The target is a lipoprotein SmpA/OmlA domain-containing protein from unclassified Candidatus Omnitrophota.

Target sequence: MIPLRRKCLLVAAAALFLSGCAKLQHLDQLLTLKDLSEEQERLHQHVKKQDDRFKALLGAVEDKTIGRYADERKILKNFGEPVYREEMAQGNQKFNRWTYRYTTRFFDSPKVYLYLDSSGHLLRWELIGGEHGTIQ

Starting minibinder sequence: SRRALRRMSRRQLRRYLKFKIFYLSSFSLPEEQWEVIEEILEEIKEEEDDDILIEKIRKKLKKYAKKVKNPKARKEIMKVIKILA

Predicted starting complex, target first:
Amino acid sequence: MIPLRRKCLLVAAAALFLSGCAKLQHLDQLLTLKDLSEEQERLHQHVKKQDDRFKALLGAVEDKTIGRYADERKILKNFGEPVYREEMAQGNQKFNRWTYRYTTRFFDSPKVYLYLDSSGHLLRWELIGGEHGTIQ
Amino acid sequence: SRRALRRMSRRQLRRYLKFKIFYLSSFSLPEEQWEVIEEILEEIKEEEDDDILIEKIRKKLKKYAKKVKNPKARKEIMKVIKILA
């Protein structure tokens, strides 16, 4: 006997599957002007957050408190992701250089380079083009 | 999609594109590649035709995506290309 419960489960499974397919087919149609405006607001907040975090990093460099954030976990927690990470070598020493800048500015932005060893400890930093001209 | 973007006012479209490009610039882009981003931002200012602008940006991002080694950054660039398609 193909039990009545197994037939109902097959129908229910097919219905759920068809509902999922309908949602996928409508995904592009759900991108309304309202949805785009909401995405634009999320993008604006993301960019603002990243730039505020960089401003905090600049403040820490200016106040000479950057040493309190002496490892990569603390740096990421307080200042977020760098815009670029690069493995570098100088002689026999390998290290990572993290580049921070304003998201909304590029070549005319002040830049902070953080240099971390392979264990994630902050070795040194540089401020390039800052309004206060602080370099450490 | 491009169909949804065409429903935006001209000003809304350019603000949306500008902030999408700022968002992309927050991912692992080496300094040498910031020129591509600035070129796109300049097109957003200068190109008056919405469809021509979208296509110019899409083409520049496609060329750039081929050069990007970081998989996460490439994925984000490809997402924007799809929105502009």

All structures and binding outcomes here are computed predictions, not experimental measurements.

The first candidate introduces Y16K and F27Y into the starting binder and is predicted to destabilize the complex severely. In the starting design, Y16 on binder helix 2 lies against target L36, E39, Q40 and L43 and hydrogen-bonds to E39, while loop residue F27 only grazes target V83. The mutated binder cannot be placed reliably on the target. Loss of the ring at position 16 is a plausible cause, but the mutations are not separated. The starting design remains the template, the best design so far, on which the next candidate is built.

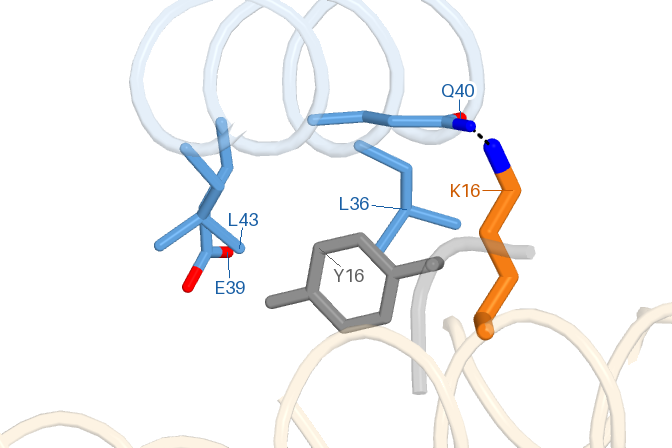
Y16K beside target L36, E39, Q40 and L43, with the old side chain in gray, the new one in orange and target residues in blue. Only one of the repeated predictions is pictured each time, with dashes for its possible hydrogen bonds; the text counts only contacts that most of the models share.

K20R, in helix 2, is computed to be favorable. Like lysine, arginine forms a salt bridge with target E39 and rests against target L43. Its broader charged group may suit the glutamate better, although the unchanged partners offer no clear explanation. Elsewhere, binder A4 gains contact with target T32, and binder Y16 and F19 lose some packing. This candidate becomes the template.

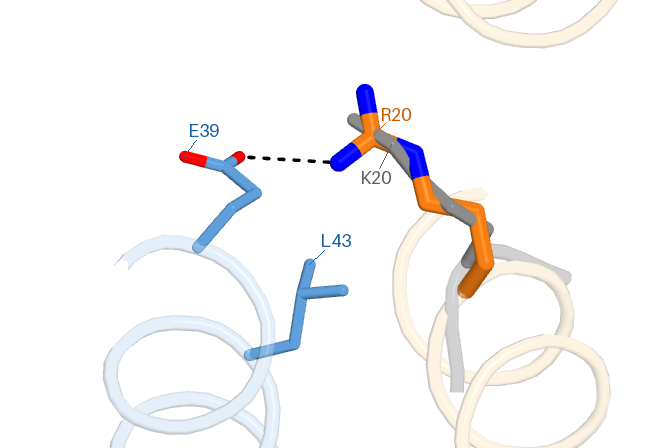
K20R with target E39 and L43.

With Q12N, R15N and E38D, predicted binding is essentially unchanged. Binder positions 12 and 15 only brush target Q40, before and after mutation. In helix 3, the shorter D38 keeps target F107 but loses F106, and it no longer sits close to the like charge of target D108. Lost packing and reduced repulsion may offset each other. The template is retained.

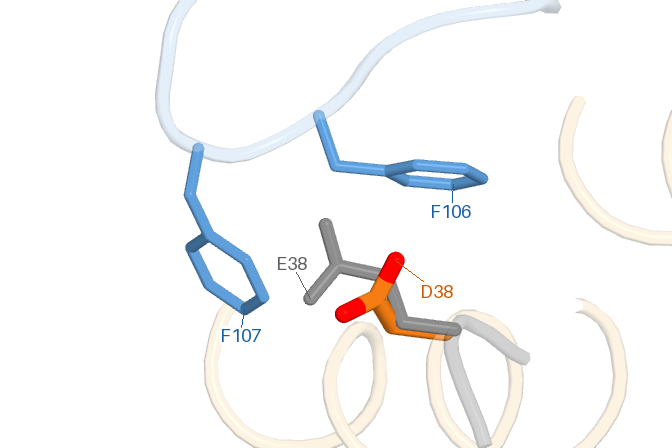
E38D with target F106 and F107.

The combination of L5A, F22L and E35P is predicted to be tolerated, without a gain. Alanine gives up a marginal contact between binder helix 1 and target L36. Leucine at position 22 still meets target V47 and T104 but exchanges F106 for T103, and proline at 35 settles against target F107. These modest rearrangements are not carried forward.

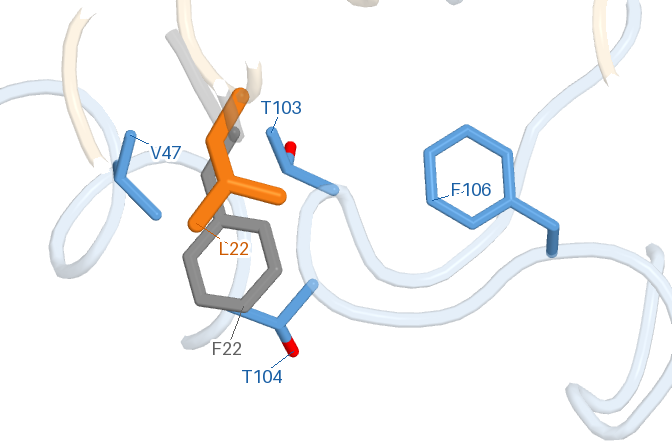
F22L with target V47, T103, T104 and F106.

Together, F19L and F22Y are predicted to stabilize the complex. On helix 2, F19 contacts target H44 and V47, whereas leucine contacts Q40, L43 and H44. Tyrosine at 22 preserves the packing against target V47, T104 and F106 and adds T103, reaching all the partners of the earlier phenylalanine and leucine. Either change could improve the fit, and both enter the template.

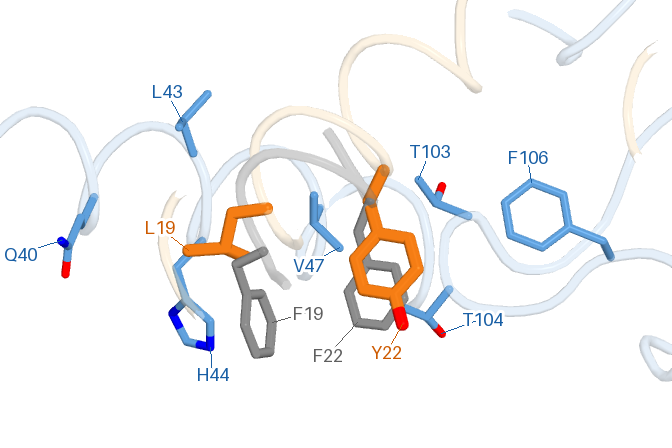
F22Y and F19L with target Q40, L43, H44, V47, T103, T104 and F106.

A candidate carrying S25W, S26L and E38Y is computed to be highly unfavorable. In the template, binder S25 makes a backbone hydrogen bond to target R101 and touches F106, binder S26 skims target H46, P82, V83 and T103, and binder E38 lies against target F106 and F107. No dependable bound arrangement emerges after mutation. The end of helix 2 may lack room for bulky side chains, though E38Y could also contribute. All three mutations are dropped.

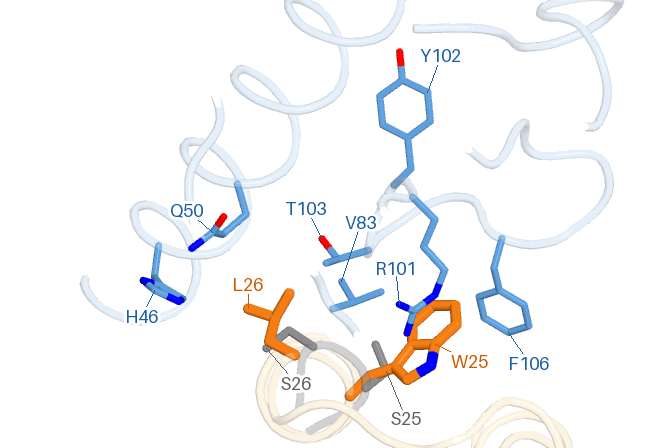
S25W and S26L with target H46, Q50, V83, R101, Y102, T103 and F106.

When V36I is paired with I83K, predicted binding is reduced. Binder position 36, in helix 3, stays off the interface, while the new lysine in helix 5 forms a salt bridge with target E39. Meanwhile, binder E31 loses target F107 and binder W34 loses target T99. The added charge pair may come at the expense of helix 3 packing, and the template stays as it is.

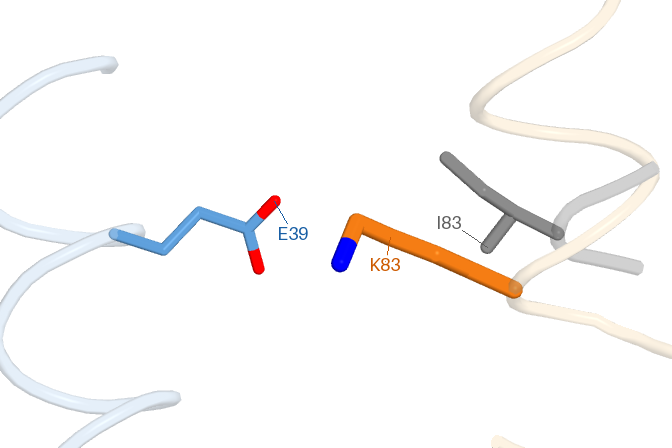
I83K with target E39.

L29I alone leaves predicted binding about the same. In the loop after helix 2, L29 shares a backbone hydrogen bond with target V83, whereas isoleucine makes only glancing contact with V83 and Y84. Binder S25 gains a hydrogen bond to target R101, which may compensate for this and for some lost packing elsewhere. The candidate is set aside.

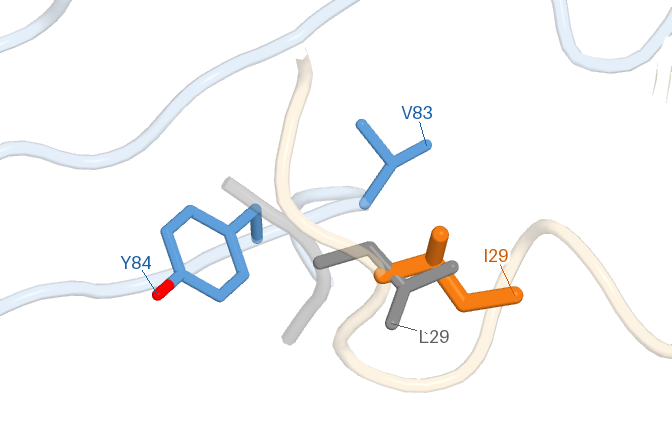
L29I with target V83 and Y84.

The charge reversal R15E is predicted to be damaging. Arginine at this helix 2 position lightly touches target Q40 and H44, and glutamate makes no persistent contact. So small a loss does not readily explain the result, especially as binder L19 and R20 gain packing. The template keeps R15.

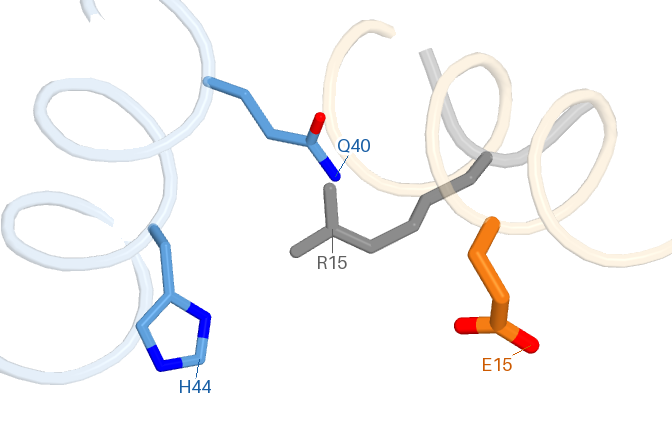
R15E with target Q40 and H44.

Combining Q12R, R15E and F27Q is predicted to be advantageous. All three binder positions remain peripheral: R12 extends from target Q40 toward L33 and S37, E15 grazes target Q40, and Q27 approaches target H46 as well as V83. Binder Y16 and S25 gain hydrogen bonds to target E39 and R101, respectively, while binder L29 loses its backbone bond to V83. Since R15E alone is unfavorable, its companions probably outweigh or alter its effect, but neither can be singled out. All three join the template.

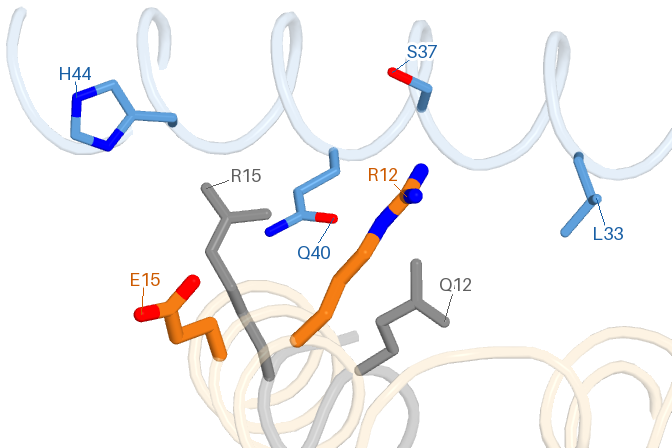
Q12R and R15E with target L33, S37, Q40 and H44.

Y23Q with S28M sharply reduces predicted binding. Glutamine at 23 still meets target L43 and H46, though without the broad face of a ring. Methionine at loop position 28 loses the backbone hydrogen bond that serine makes to target V83. The bond from binder S25 to target R101 and the salt bridge from binder E31 to target K111 also disappear, suggesting that one or both mutations disturb the whole loop region. Neither is kept.

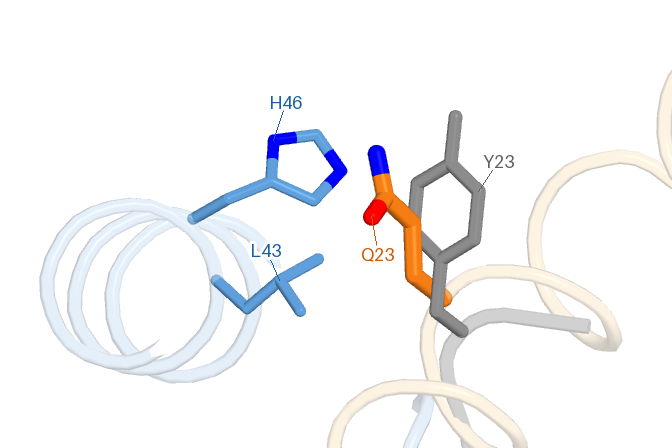
Y23Q with target L43 and H46.

For the loop mutations S28G and L29I, predicted binding is improved. Glycine retains the backbone hydrogen bond to target V83, and position 29 remains in light contact with target V83 and Y84. Binder E31 gains packing against target K111. L29I was neutral in an earlier template, so glycine may be helping the loop turn against the target strand, although it is not tested alone. The pair is carried forward.

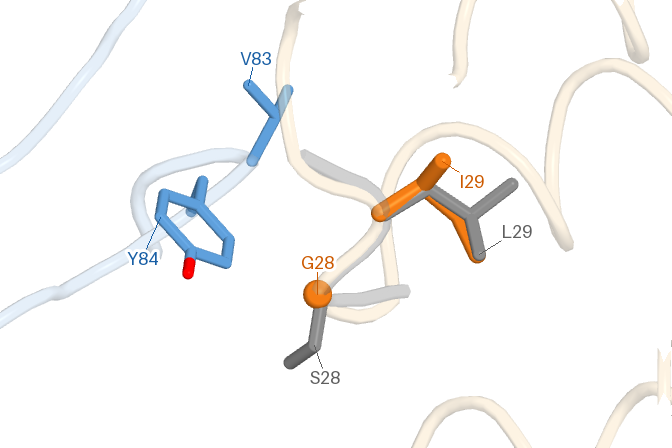
S28G and L29I with target V83 and Y84.

I21M, S26D and V36I are together computed to be neutral. Binder positions 21 and 36 have no lasting contact with the target in either form. Where S26 rests on target V83, aspartate also packs against target H46 and T103 and hydrogen-bonds to both. The cost of burying a charge, or the loss of helix 1 contacts with target T32 and L36, may cancel that gain. The template is unchanged.

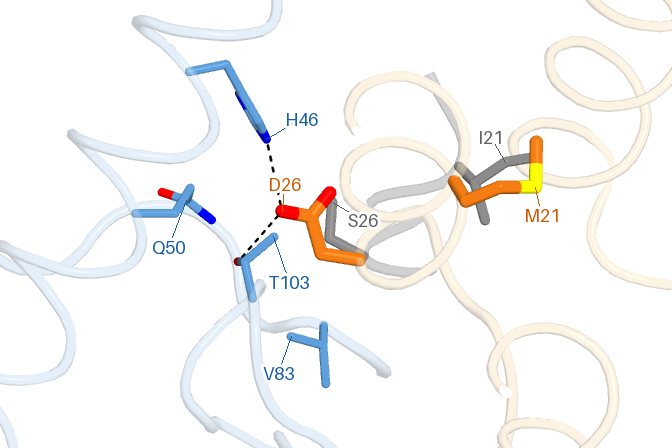
S26D and I21M with target H46, Q50, V83 and T103.

Introducing Y16R and E38H is predicted to destabilize the complex. Arginine at 16 keeps target Q40 and adds a backbone hydrogen bond to it, but gives up the tyrosine's packing on target L36 and its hydrogen bond to E39. Histidine at 38 holds target F107 but not F106. Both sites thus shed hydrophobic contact, a likely reason for the decline, and the candidate is discarded.

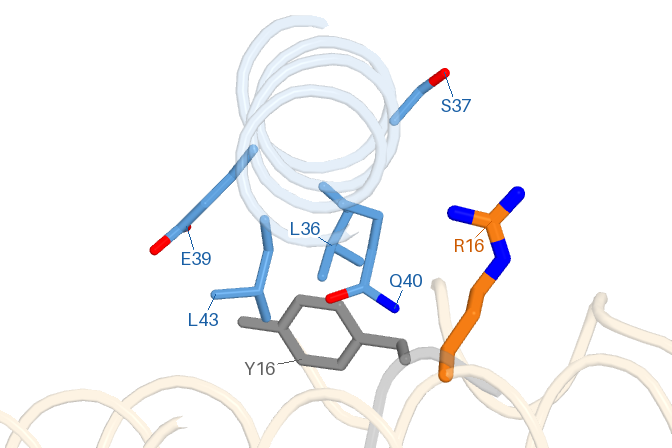
Y16R with target L36, S37, E39, Q40 and L43.

The set A4R, L19A and E38D is computed to be unfavorable. Binder L19 spans target L43, H44 and V47, whereas alanine reaches only L43, and binder D38 again loses target F106. New helix 1 contacts, including R4 against target L36 and a salt bridge from R7 to target D28, do not make up the difference. Because E38D appeared in a tolerated candidate, L19A is the stronger suspect. The template stands.

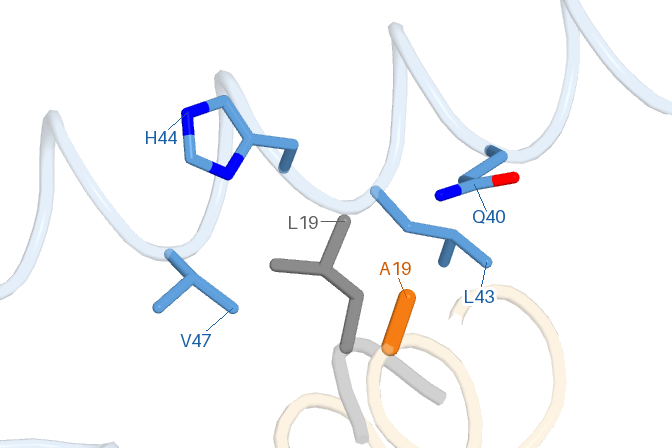
L19A with target Q40, L43, H44 and V47.

Q27F, V36I and L41I are jointly predicted to be very damaging. Binder position 27 still only skims target V83, and position 36 remains out of contact. In helix 3, L41 packs against target F106, a contact that isoleucine fails to keep. Earlier templates carried F27, and V36I occurred in a neutral candidate, which points tentatively to L41I. Two β-branched isoleucines might also suit this helix poorly. None of the mutations is adopted.

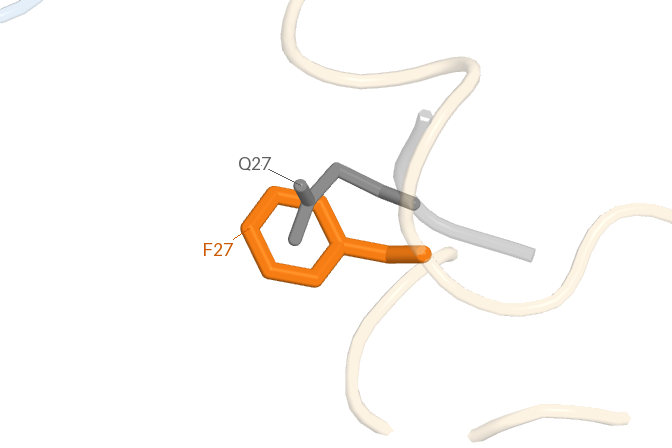
Q27F, with no target residue near enough to be drawn.

The single mutation L19P reduces predicted binding. Proline keeps target H44 but loses the leucine's contacts with L43 and V47, and binder helix 1 loses packing on target T32 and L36. Lacking a backbone amide hydrogen, proline may also distort helix 2. The template keeps leucine.

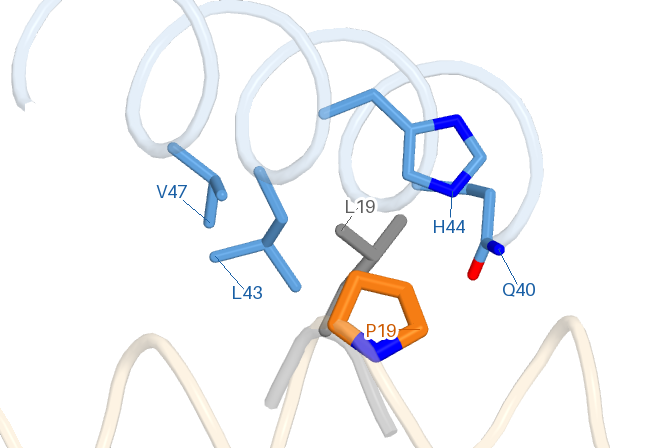
L19P with target Q40, L43, H44 and V47.

The best design overall carries Q12R, R15E, F19L, K20R, F22Y, F27Q, S28G and L29I. Its predicted binding is greatly improved over the starting design, and its interface is modelled with confidence.

Final binder sequence: SRRALRRMSRRRLREYLKLRIYYLSSQGIPEEQWEVIEEILEEIKEEEDDDILIEKIRKKLKKYAKKVKNPKARKEIMKVIKILA

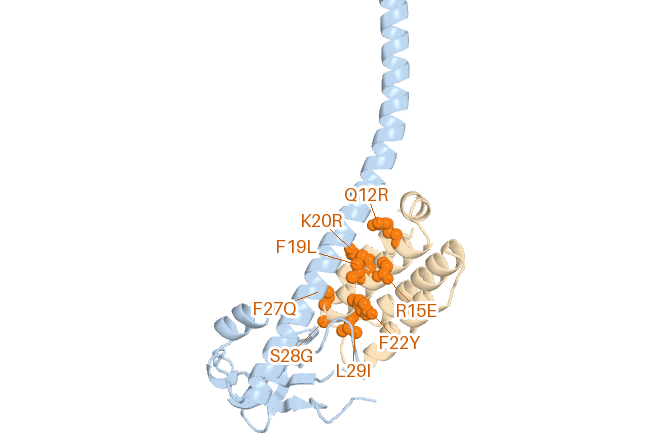
The whole final complex, with the target in pale blue, the binder in pale orange and side chains that differ from the start as orange spheres.

The predictions favor a binder that covers two hydrophobic surfaces: the target helix bearing L36, L43 and V47, and the target loop bearing F106 and F107. Along the helix, the favored binder residues are tyrosines at 16 and 23, leucine at 19 and arginine at 20, which pairs with target E39 and is the only gain traced to a single mutation. Binder A4, L5 and M8 extend the packing toward target T32 and L36, and an aromatic residue at 22 bridges the two surfaces. Target F106 is surrounded by binder Y22, S25, W34, I37, E38 and L41, with a nearby salt bridge from binder E31 to target K111. The roles of E31, W34 and I37 rest on modelled contacts alone, since they are never mutated.

Between helices 2 and 3, the predictions favor small binder residues at 25 and 26, and glycine at 28 with its backbone bonded to target V83. They disfavor proline at 19 and, on its own, glutamate at 15. Less directly, candidates with several mutations argue against basic residues at 16, alanine at 19, loss of the ring at 23, bulky side chains at 25, 26 or 28, and isoleucine at 41. An added salt bridge or hydrogen bond is not expected to guarantee better binding when existing packing is lost along with it.